Target, a PilZ domain-containing protein from unclassified Acidobacteriota: MKINSIVIVNLLAPKQRFFGRLQDISTAGVTVRGIDLDAFEDWIENIQGHEESGVQPTTIFFPLHRVEKIILDEGIGAIPSLSNTFLTKVGCSVEDYLE

Starting nanobody binder, numbered sequentially: EVQLVESGGGLVKPGGSLRLSCAASGFSLSNSSLAWFRQAPGKEREFVSAISLKGRTYYADSVKGRFTISRDNAKNSLYLQMNSLRAEDTAVYYCAAKEFRRSYLIETYWGQGTLVTVSS

Computed backbone of the complex, before any changes:
Amino acid sequence: MKINSIVIVNLLAPKQRFFGRLQDISTAGVTVRGIDLDAFEDWIENIQGHEESGVQPTTIFFPLHRVEKIILDEGIGAIPSLSNTFLTKVGCSVEDYLE
Amino acid sequence: EVQLVESGGGLVKPGGSLRLSCAASGFSLSNSSLAWFRQAPGKEREFVSAISLKGRTYYADSVKGRFTISRDNAKNSLYLQMNSLRAEDTAVYYCAAKEFRRSYLIETYWGQGTLVTVSS
């Protein structure tokens, strides 16, 4: 898993999925710039509707004890990646929003 | 003040080619994520192609290998070269630009659209 990959971080205590760009990984934890995956569709809708008061990316450090696994954002069979879903709906690479 | 103006649409036979242009004024495309969308009659707008801020190109599966997106920062223009056109490519084509400052979206601009008709 390379730095700057687009990933989904599965978290524990509490359970959460965080979608974003992997900025750092160490024995202490992981740093990701992104959004809670549950807010992914709302984020796209806010962008399409120009609602700047809605969901916005944040940069978060997760202590390693909260991290179950880090999953590369890629397509699975006929299911597109979240990056591709964002691209086709927004018209812009998700990476441009996660800089 | 800010404008995106598409041109190059028209009537073409299946298998033909067209080159769409989108000229920007009032802002710089060099700090913009750029895209082409299209909308066929009775259908929702669909993604066609994009260029990211870093210059990476993206294509909908339906147009990969046939369409080529490019930009010319010196001319402040976005292009779509469309080859091997099919009847299902018939649509109004829109260019769009998302202007960023660092990673913060400043504004989204849309062109007026240019009609492409692919018919015998």

The structures and binding effects described here, however plausible, are computed rather than measured.

## Design 1

Problem: Classify the binder variant Ser33Ala (CDR1) plus Thr108Leu (CDR3) as affinity-enhancing, affinity-reducing or neutral.

Solution: Affinity-reducing, by prediction, so the starting nanobody remains the working design. Alanine lacks the hydroxyl that bonds Ser33 to target Asp96, and leucine enlarges a side chain resting on target His50. With no reliable model of the complex, neither can be singled out.

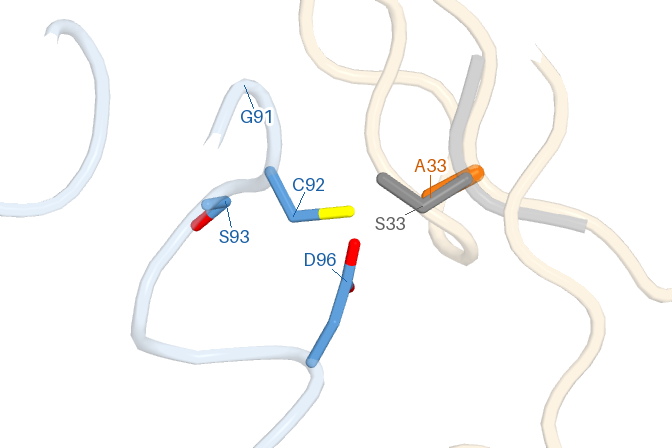
Ser33Ala near target Cys92 and Asp96, with the old side chain gray, the new orange and target residues blue. The close-ups each come from a single predicted structure, whose polar contacts are dashed; some don't hold up in repeat predictions, and the text doesn't count them.

## Design 2

Problem: Might Tyr58Leu (CDR2) with Phe100Val (CDR3) be expected to bind more poorly?

Solution: Yes, far poorer binding is expected. Binder Tyr58 lies against target Leu87 and hydrogen-bonds to Ser93, while binder Phe100 covers target Cys92, Asp96 and Tyr97. The variant's placement is uncertain, but the smaller side chains probably cannot replace these broad rings.

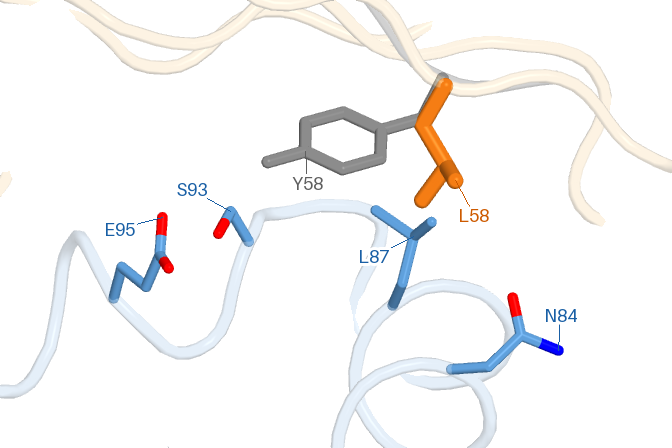
Tyr58Leu, overlaid on the earlier pose, near target Leu87 and Ser93.

## Design 3

Problem: Is binding impaired by Leu34Tyr (CDR1) with Ser52Ala (CDR2)?

Solution: Yes, impairment is predicted. Binder Leu34 only grazes target Gly91, and binder Ser52 grazes target Ser93 and Asp96. These faint contacts do not explain the loss, and the variant has no dependable pose.

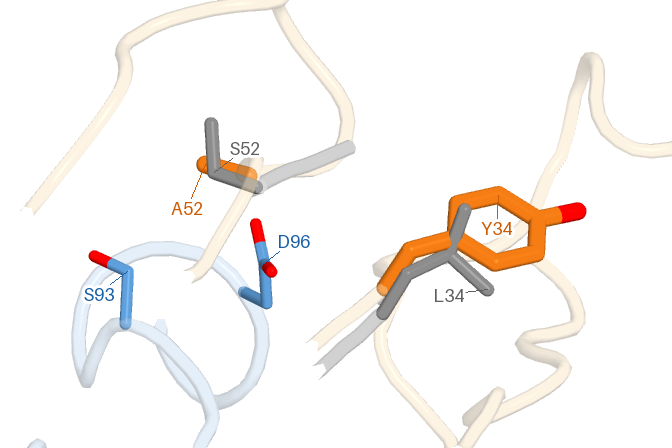
Ser52Ala and Leu34Tyr, with target Ser93 and Asp96.

## Design 4

Problem: Classify the effect on affinity of Lys98Gln with Tyr104Ile, both in CDR3.

Solution: Strongly affinity-reducing, as computed. Binder Lys98 rests on target Val90 and Cys92, whereas binder Tyr104 has no lasting contact. Disturbed packing at position 98 is thus the likelier cause, though the new contacts are unresolved.

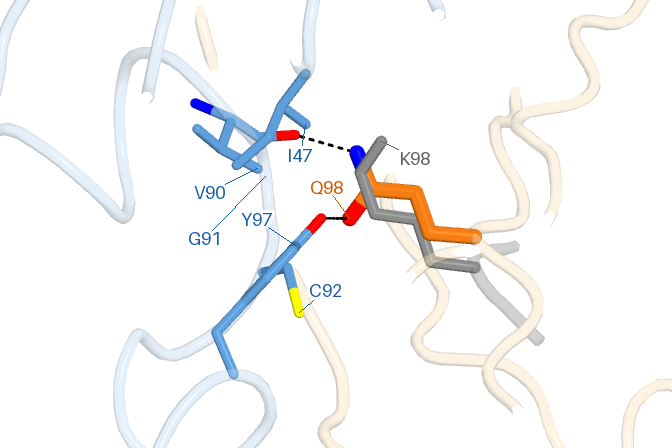
Lys98Gln near target Val90, Cys92 and Tyr97.

## Design 5

Problem: Might Leu34Val with Phe100Thr weaken binding?

Solution: Yes, much weaker binding is expected, and no clear pose emerges. Binder Leu34 hardly meets the target, so suspicion falls on position 100, where small, polar threonine probably cannot cover target Cys92, Asp96 and Tyr97 as phenylalanine does.

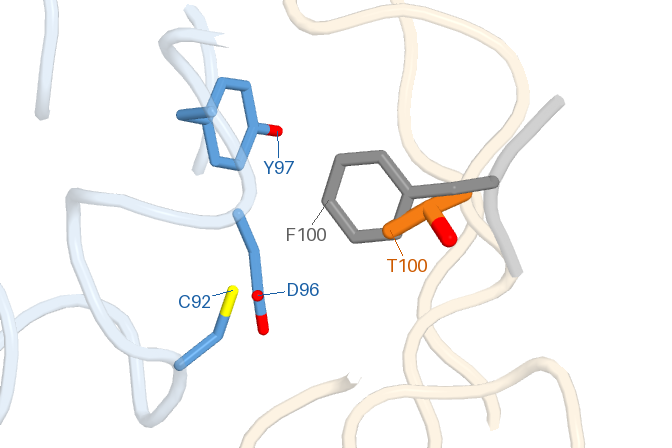
Phe100Thr near target Cys92, Asp96 and Tyr97.

## Design 6

Problem: Is binding impaired by Ser103Gly with Tyr104Arg, both in CDR3?

Solution: Not at all; predicted binding is enhanced, and this becomes the working design. Binder Ser103 hydrogen-bonds to the backbone of target Glu99, whereas glycine only brushes target Asp96 and Glu99. Neither residue at binder position 104 holds a steady contact. The contacts leave the gain unexplained, although glycine may let the loop settle more comfortably.

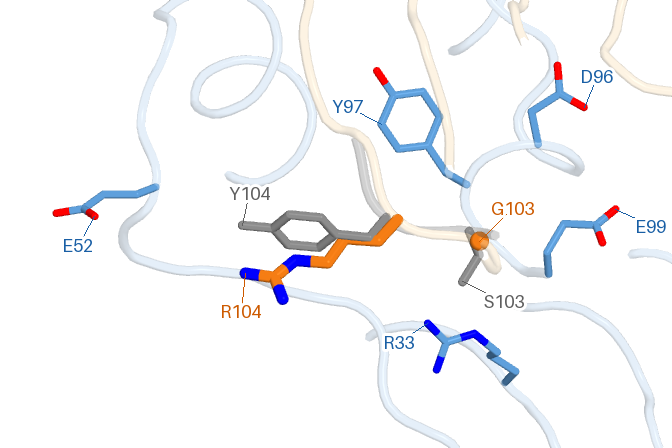
Ser103Gly and Tyr104Arg, with target Asp96, Tyr97 and Glu99.

## Design 7

Problem: Classify Ala35Leu (CDR1) with Arg56Tyr (CDR2) as enhancing, reducing or neutral.

Solution: Reducing, with a large predicted loss of affinity and no trustworthy pose. Binder Ala35 fits against target Gly91, where leucine may be too bulky. Uncharged tyrosine also cannot reproduce the salt bridge from binder Arg56 to target Glu95.

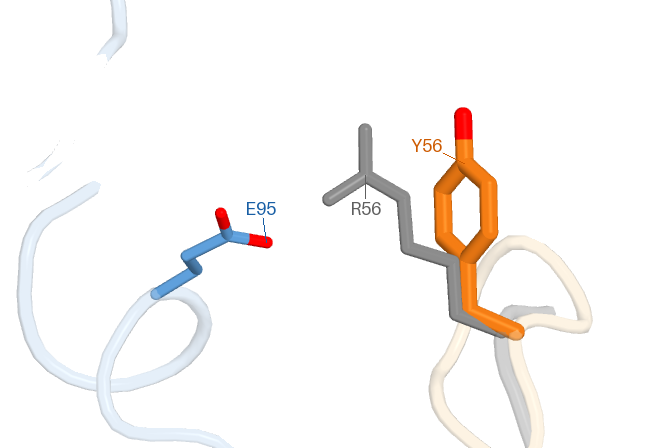
Arg56Tyr, overlaid on the earlier pose, near target Glu95.

## Design 8

Problem: Might Lys98His with Thr108Arg be expected to bind more poorly?

Solution: No; better binding is predicted, and both substitutions join the working design. Binder His98 keeps lysine's packing against target Val90, Cys92 and Tyr97, adds Gly91 and hydrogen-bonds to the Val90 backbone. Binder Thr108 has no stable contact by this stage, but the longer arginine reaches target Ile47 and Gln48 and bonds to their backbones. Both new side chains are donors suited to backbone carbonyls, and together they apparently outweigh the loss of binder Arg56's salt bridge to target Glu95.

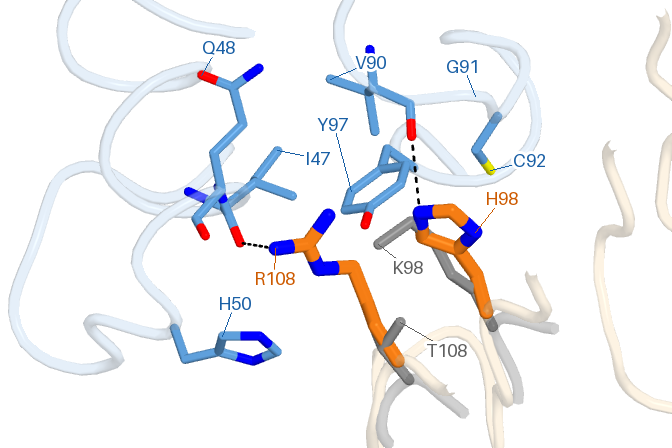
Lys98His and Thr108Arg near target Ile47, Gln48, Val90 and Tyr97.

## Design 9

Problem: Is binding impaired by Ser33Ala with Lys54His (CDR2)?

Solution: No, it is predicted to improve, and the working design takes both substitutions. Binder Lys54 scarcely reaches target Glu99, whereas histidine lies against it and forms a hydrogen bond. Binder Ala33 keeps target Cys92 but gives up the bond to Asp96. Elsewhere, binder His98 trades packing for a hydrogen bond with target Tyr97, and binder Arg108 bonds to the backbone of target Val90. Ser33Ala also appears in Design 1, a reminder that a losing pair need not condemn both members.

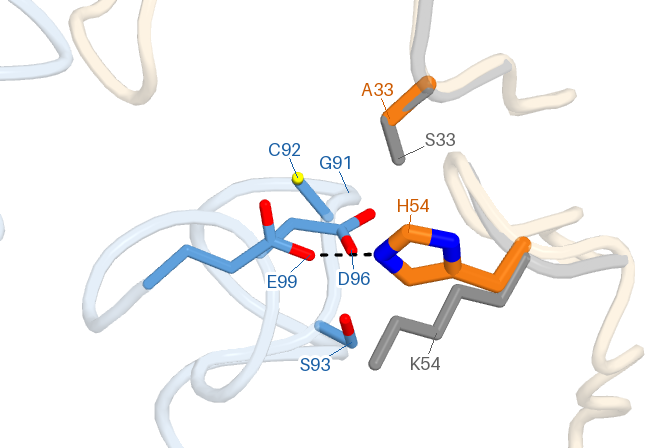
Ser33Ala and Lys54His near target Cys92, Asp96 and Glu99.

## Design 10

Problem: Classify the effect on affinity of Leu53Pro (CDR2) with Leu105Phe (CDR3).

Solution: Affinity-reducing, as modelled. Proline still touches target Asp96 but, having no backbone NH, loses leucine's hydrogen bond to it. Binder Phe105 keeps target Tyr97 and adds Ile47, while binder Arg108 shifts from target Ile47 to Gln48 and binder His54 loses its packing against target Glu99. The losses seem to outweigh the gains.

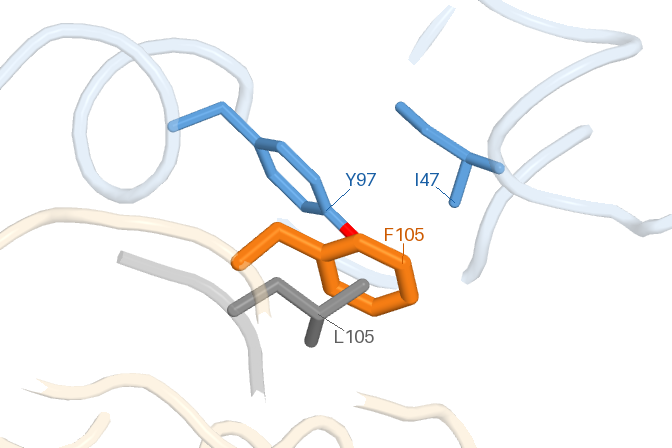
Leu105Phe near target Ile47 and Tyr97.

## Design 11

Problem: Might Ala33Asn with Leu105Phe bind more poorly?

Solution: Yes, a large drop is expected. Binder Asn33 touches target Asp96 as well as Cys92, while binder Leu53 loses both its bond and its packing there, suggesting that asparagine crowds it away from Asp96. Binder Phe105 again gains target Ile47, and binder His54 again loses packing against target Glu99.

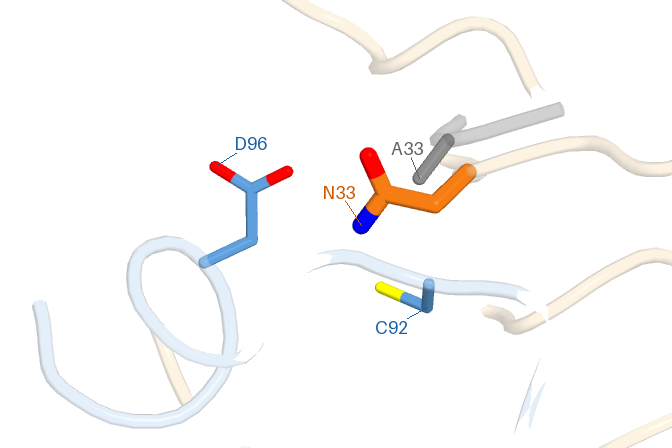
Ala33Asn near target Cys92 and Asp96.

## Design 12

Problem: Is binding impaired by His54Tyr with His98Ile?

Solution: Yes, severely in the prediction, and the variant cannot be placed reliably. Isoleucine's side chain cannot make binder His98's hydrogen bonds to target Val90 and Tyr97, and tyrosine may be too long to meet target Glu99 as histidine does.

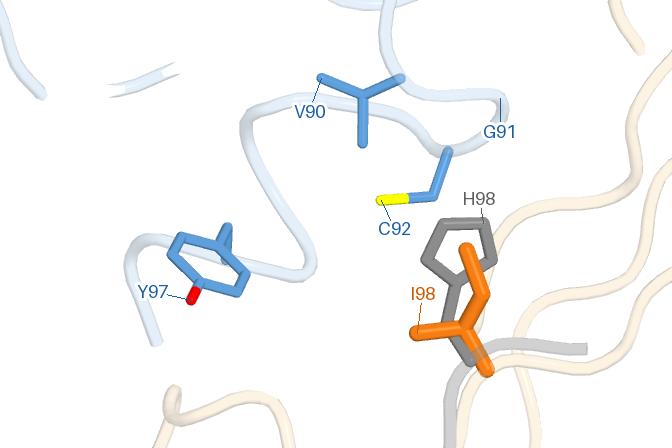
His98Ile near target Val90, Gly91, Cys92 and Tyr97.

## Design 13

Problem: Classify Ala35Tyr with Arg108Lys as enhancing, reducing or neutral.

Solution: Sharply reducing, by prediction, with the pose left uncertain. Tyrosine probably overfills alanine's space against target Gly91. Lysine keeps the charge but lacks arginine's flat guanidinium group, so it may not span target Ile47, His50 and the Val90 backbone.

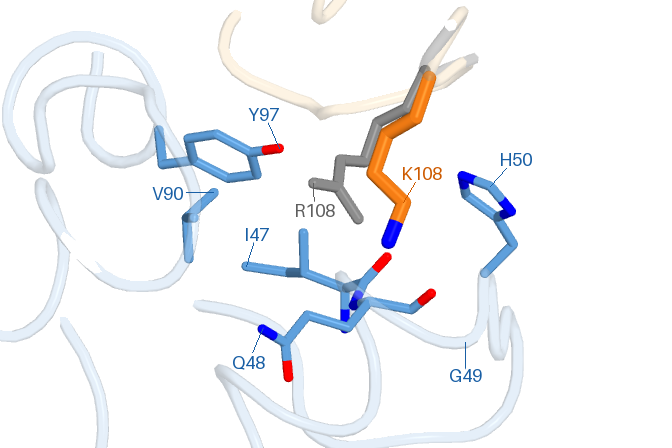
Arg108Lys, overlaid on the earlier pose, near target Ile47, His50 and Val90.

## Design 14

Problem: Might Leu34Phe with Tyr58Phe weaken binding?

Solution: No; similar binding is expected, and the working design stays unchanged. Binder Phe58 covers target Leu87 and Ser93 as tyrosine does, suggesting the hydroxyl is dispensable, and binder position 34 still only skims target Gly91. Elsewhere, the binder regains Arg56's salt bridge and adds a His98 bond to the backbone of target Gly91, but its Ala33 leaves target Cys92.

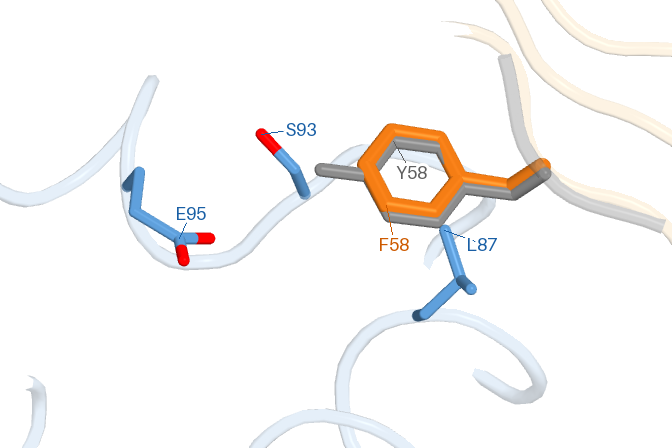
Tyr58Phe near target Leu87 and Ser93.

## Design 15

Problem: Is binding impaired by His54Lys with Arg108Thr, which restore two starting residues?

Solution: Yes, predicted binding is greatly impaired. Lysine swaps histidine's hydrogen bond and packing at target Glu99 for a salt bridge. Threonine keeps target His50 but misses Ile47 and the Val90 backbone, and binder His98 loses target Gly91. The salt bridge apparently cannot compensate.

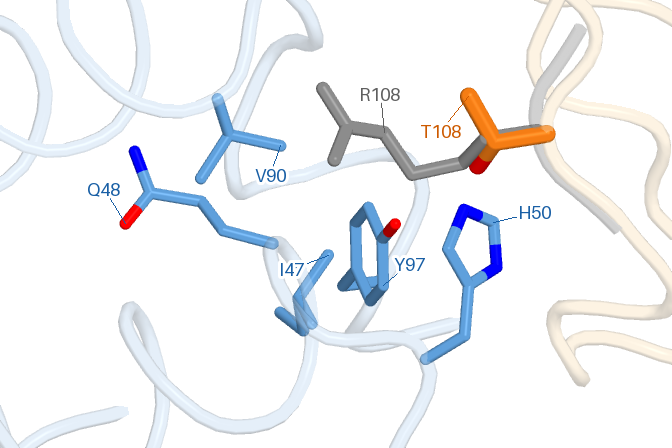
Arg108Thr near target Ile47, His50 and Val90.

## Design 16

Problem: Classify the effect on affinity of His54Met with Phe100Val.

Solution: Strongly affinity-reducing, as computed. Methionine loses target Glu99 and merely brushes Asp96, while valine keeps target Tyr97 but not Cys92 or Asp96. Binder His98 and Arg108 also shed contacts. New ones, from binder Arg104 to target Gln56 and binder Leu105 to target Ile47, seem unable to offset a loosened centre.

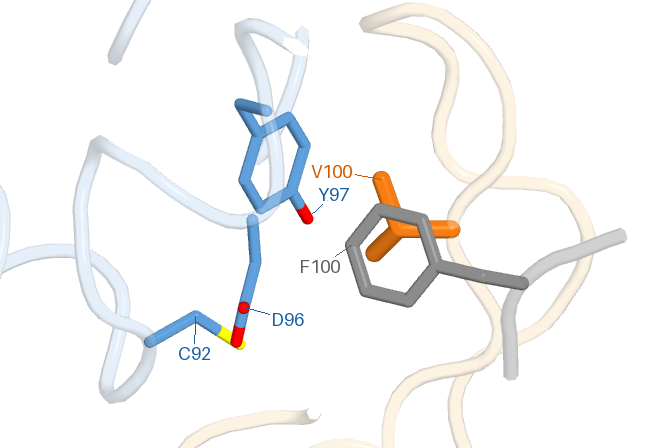
Phe100Val near target Cys92, Asp96 and Tyr97.

## Design 17

Problem: Might Ala33Tyr with His98Ser be expected to bind more poorly?

Solution: Yes, far poorer binding is expected, with no convincing pose. Tyrosine probably crowds alanine's site on target Cys92, while serine is likely too short to bridge target Val90 and Tyr97 as histidine does.

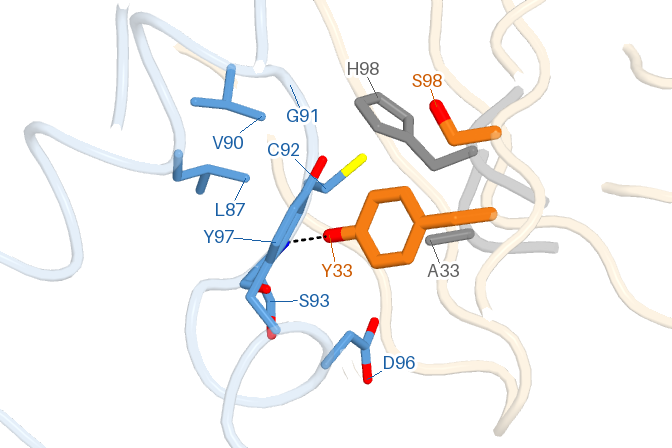
His98Ser and Ala33Tyr near target Val90, Cys92 and Tyr97.

## What the target wants

The best overall is Design 9, predicted to bind far better than the start. It carries Ser33Ala, Lys54His, Lys98His, Ser103Gly, Tyr104Arg and Thr108Arg.

Final sequence: EVQLVESGGGLVKPGGSLRLSCAASGFSLSNSALAWFRQAPGKEREFVSAISLHGRTYYADSVKGRFTISRDNAKNSLYLQMNSLRAEDTAVYYCAAHEFRRGRLIERYWGQGTLVTVSS

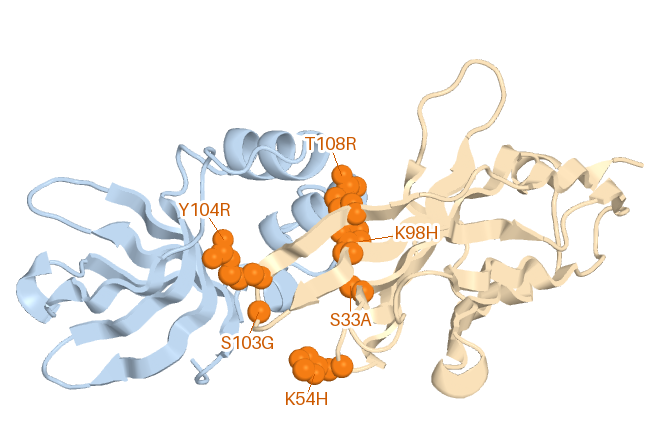
The final complex, target pale blue and binder pale orange, with side chains that differ from the start as orange spheres.

The predictions favor a binder that closely wraps the target's Gly91–Ser93 loop and its flanking helices. Aromatic rings supply much of the cover: framework Phe37 and Phe47 around target Gly91, tyrosine or phenylalanine at binder position 58 on target Leu87 and Ser93, and binder Phe100 on target Cys92, Asp96 and Tyr97. Binder Leu105 also rests on that tyrosine.

They also favor residues that both pack and hydrogen-bond: binder His98 at target Val90 and Tyr97, His54 at target Glu99, Arg108 at target Ile47, His50 and Val90, and Leu53, bonding through its backbone, at target Asp96. The binder's Gly103 and Arg104 help as a pair, for unclear reasons.

They disfavor bulk at binder positions 33 and 35, proline at 53, phenylalanine at 105, small residues at 100, and replacing His54, His98 or Arg108. Because every substitution is tested alongside another, these single-position preferences remain inferences.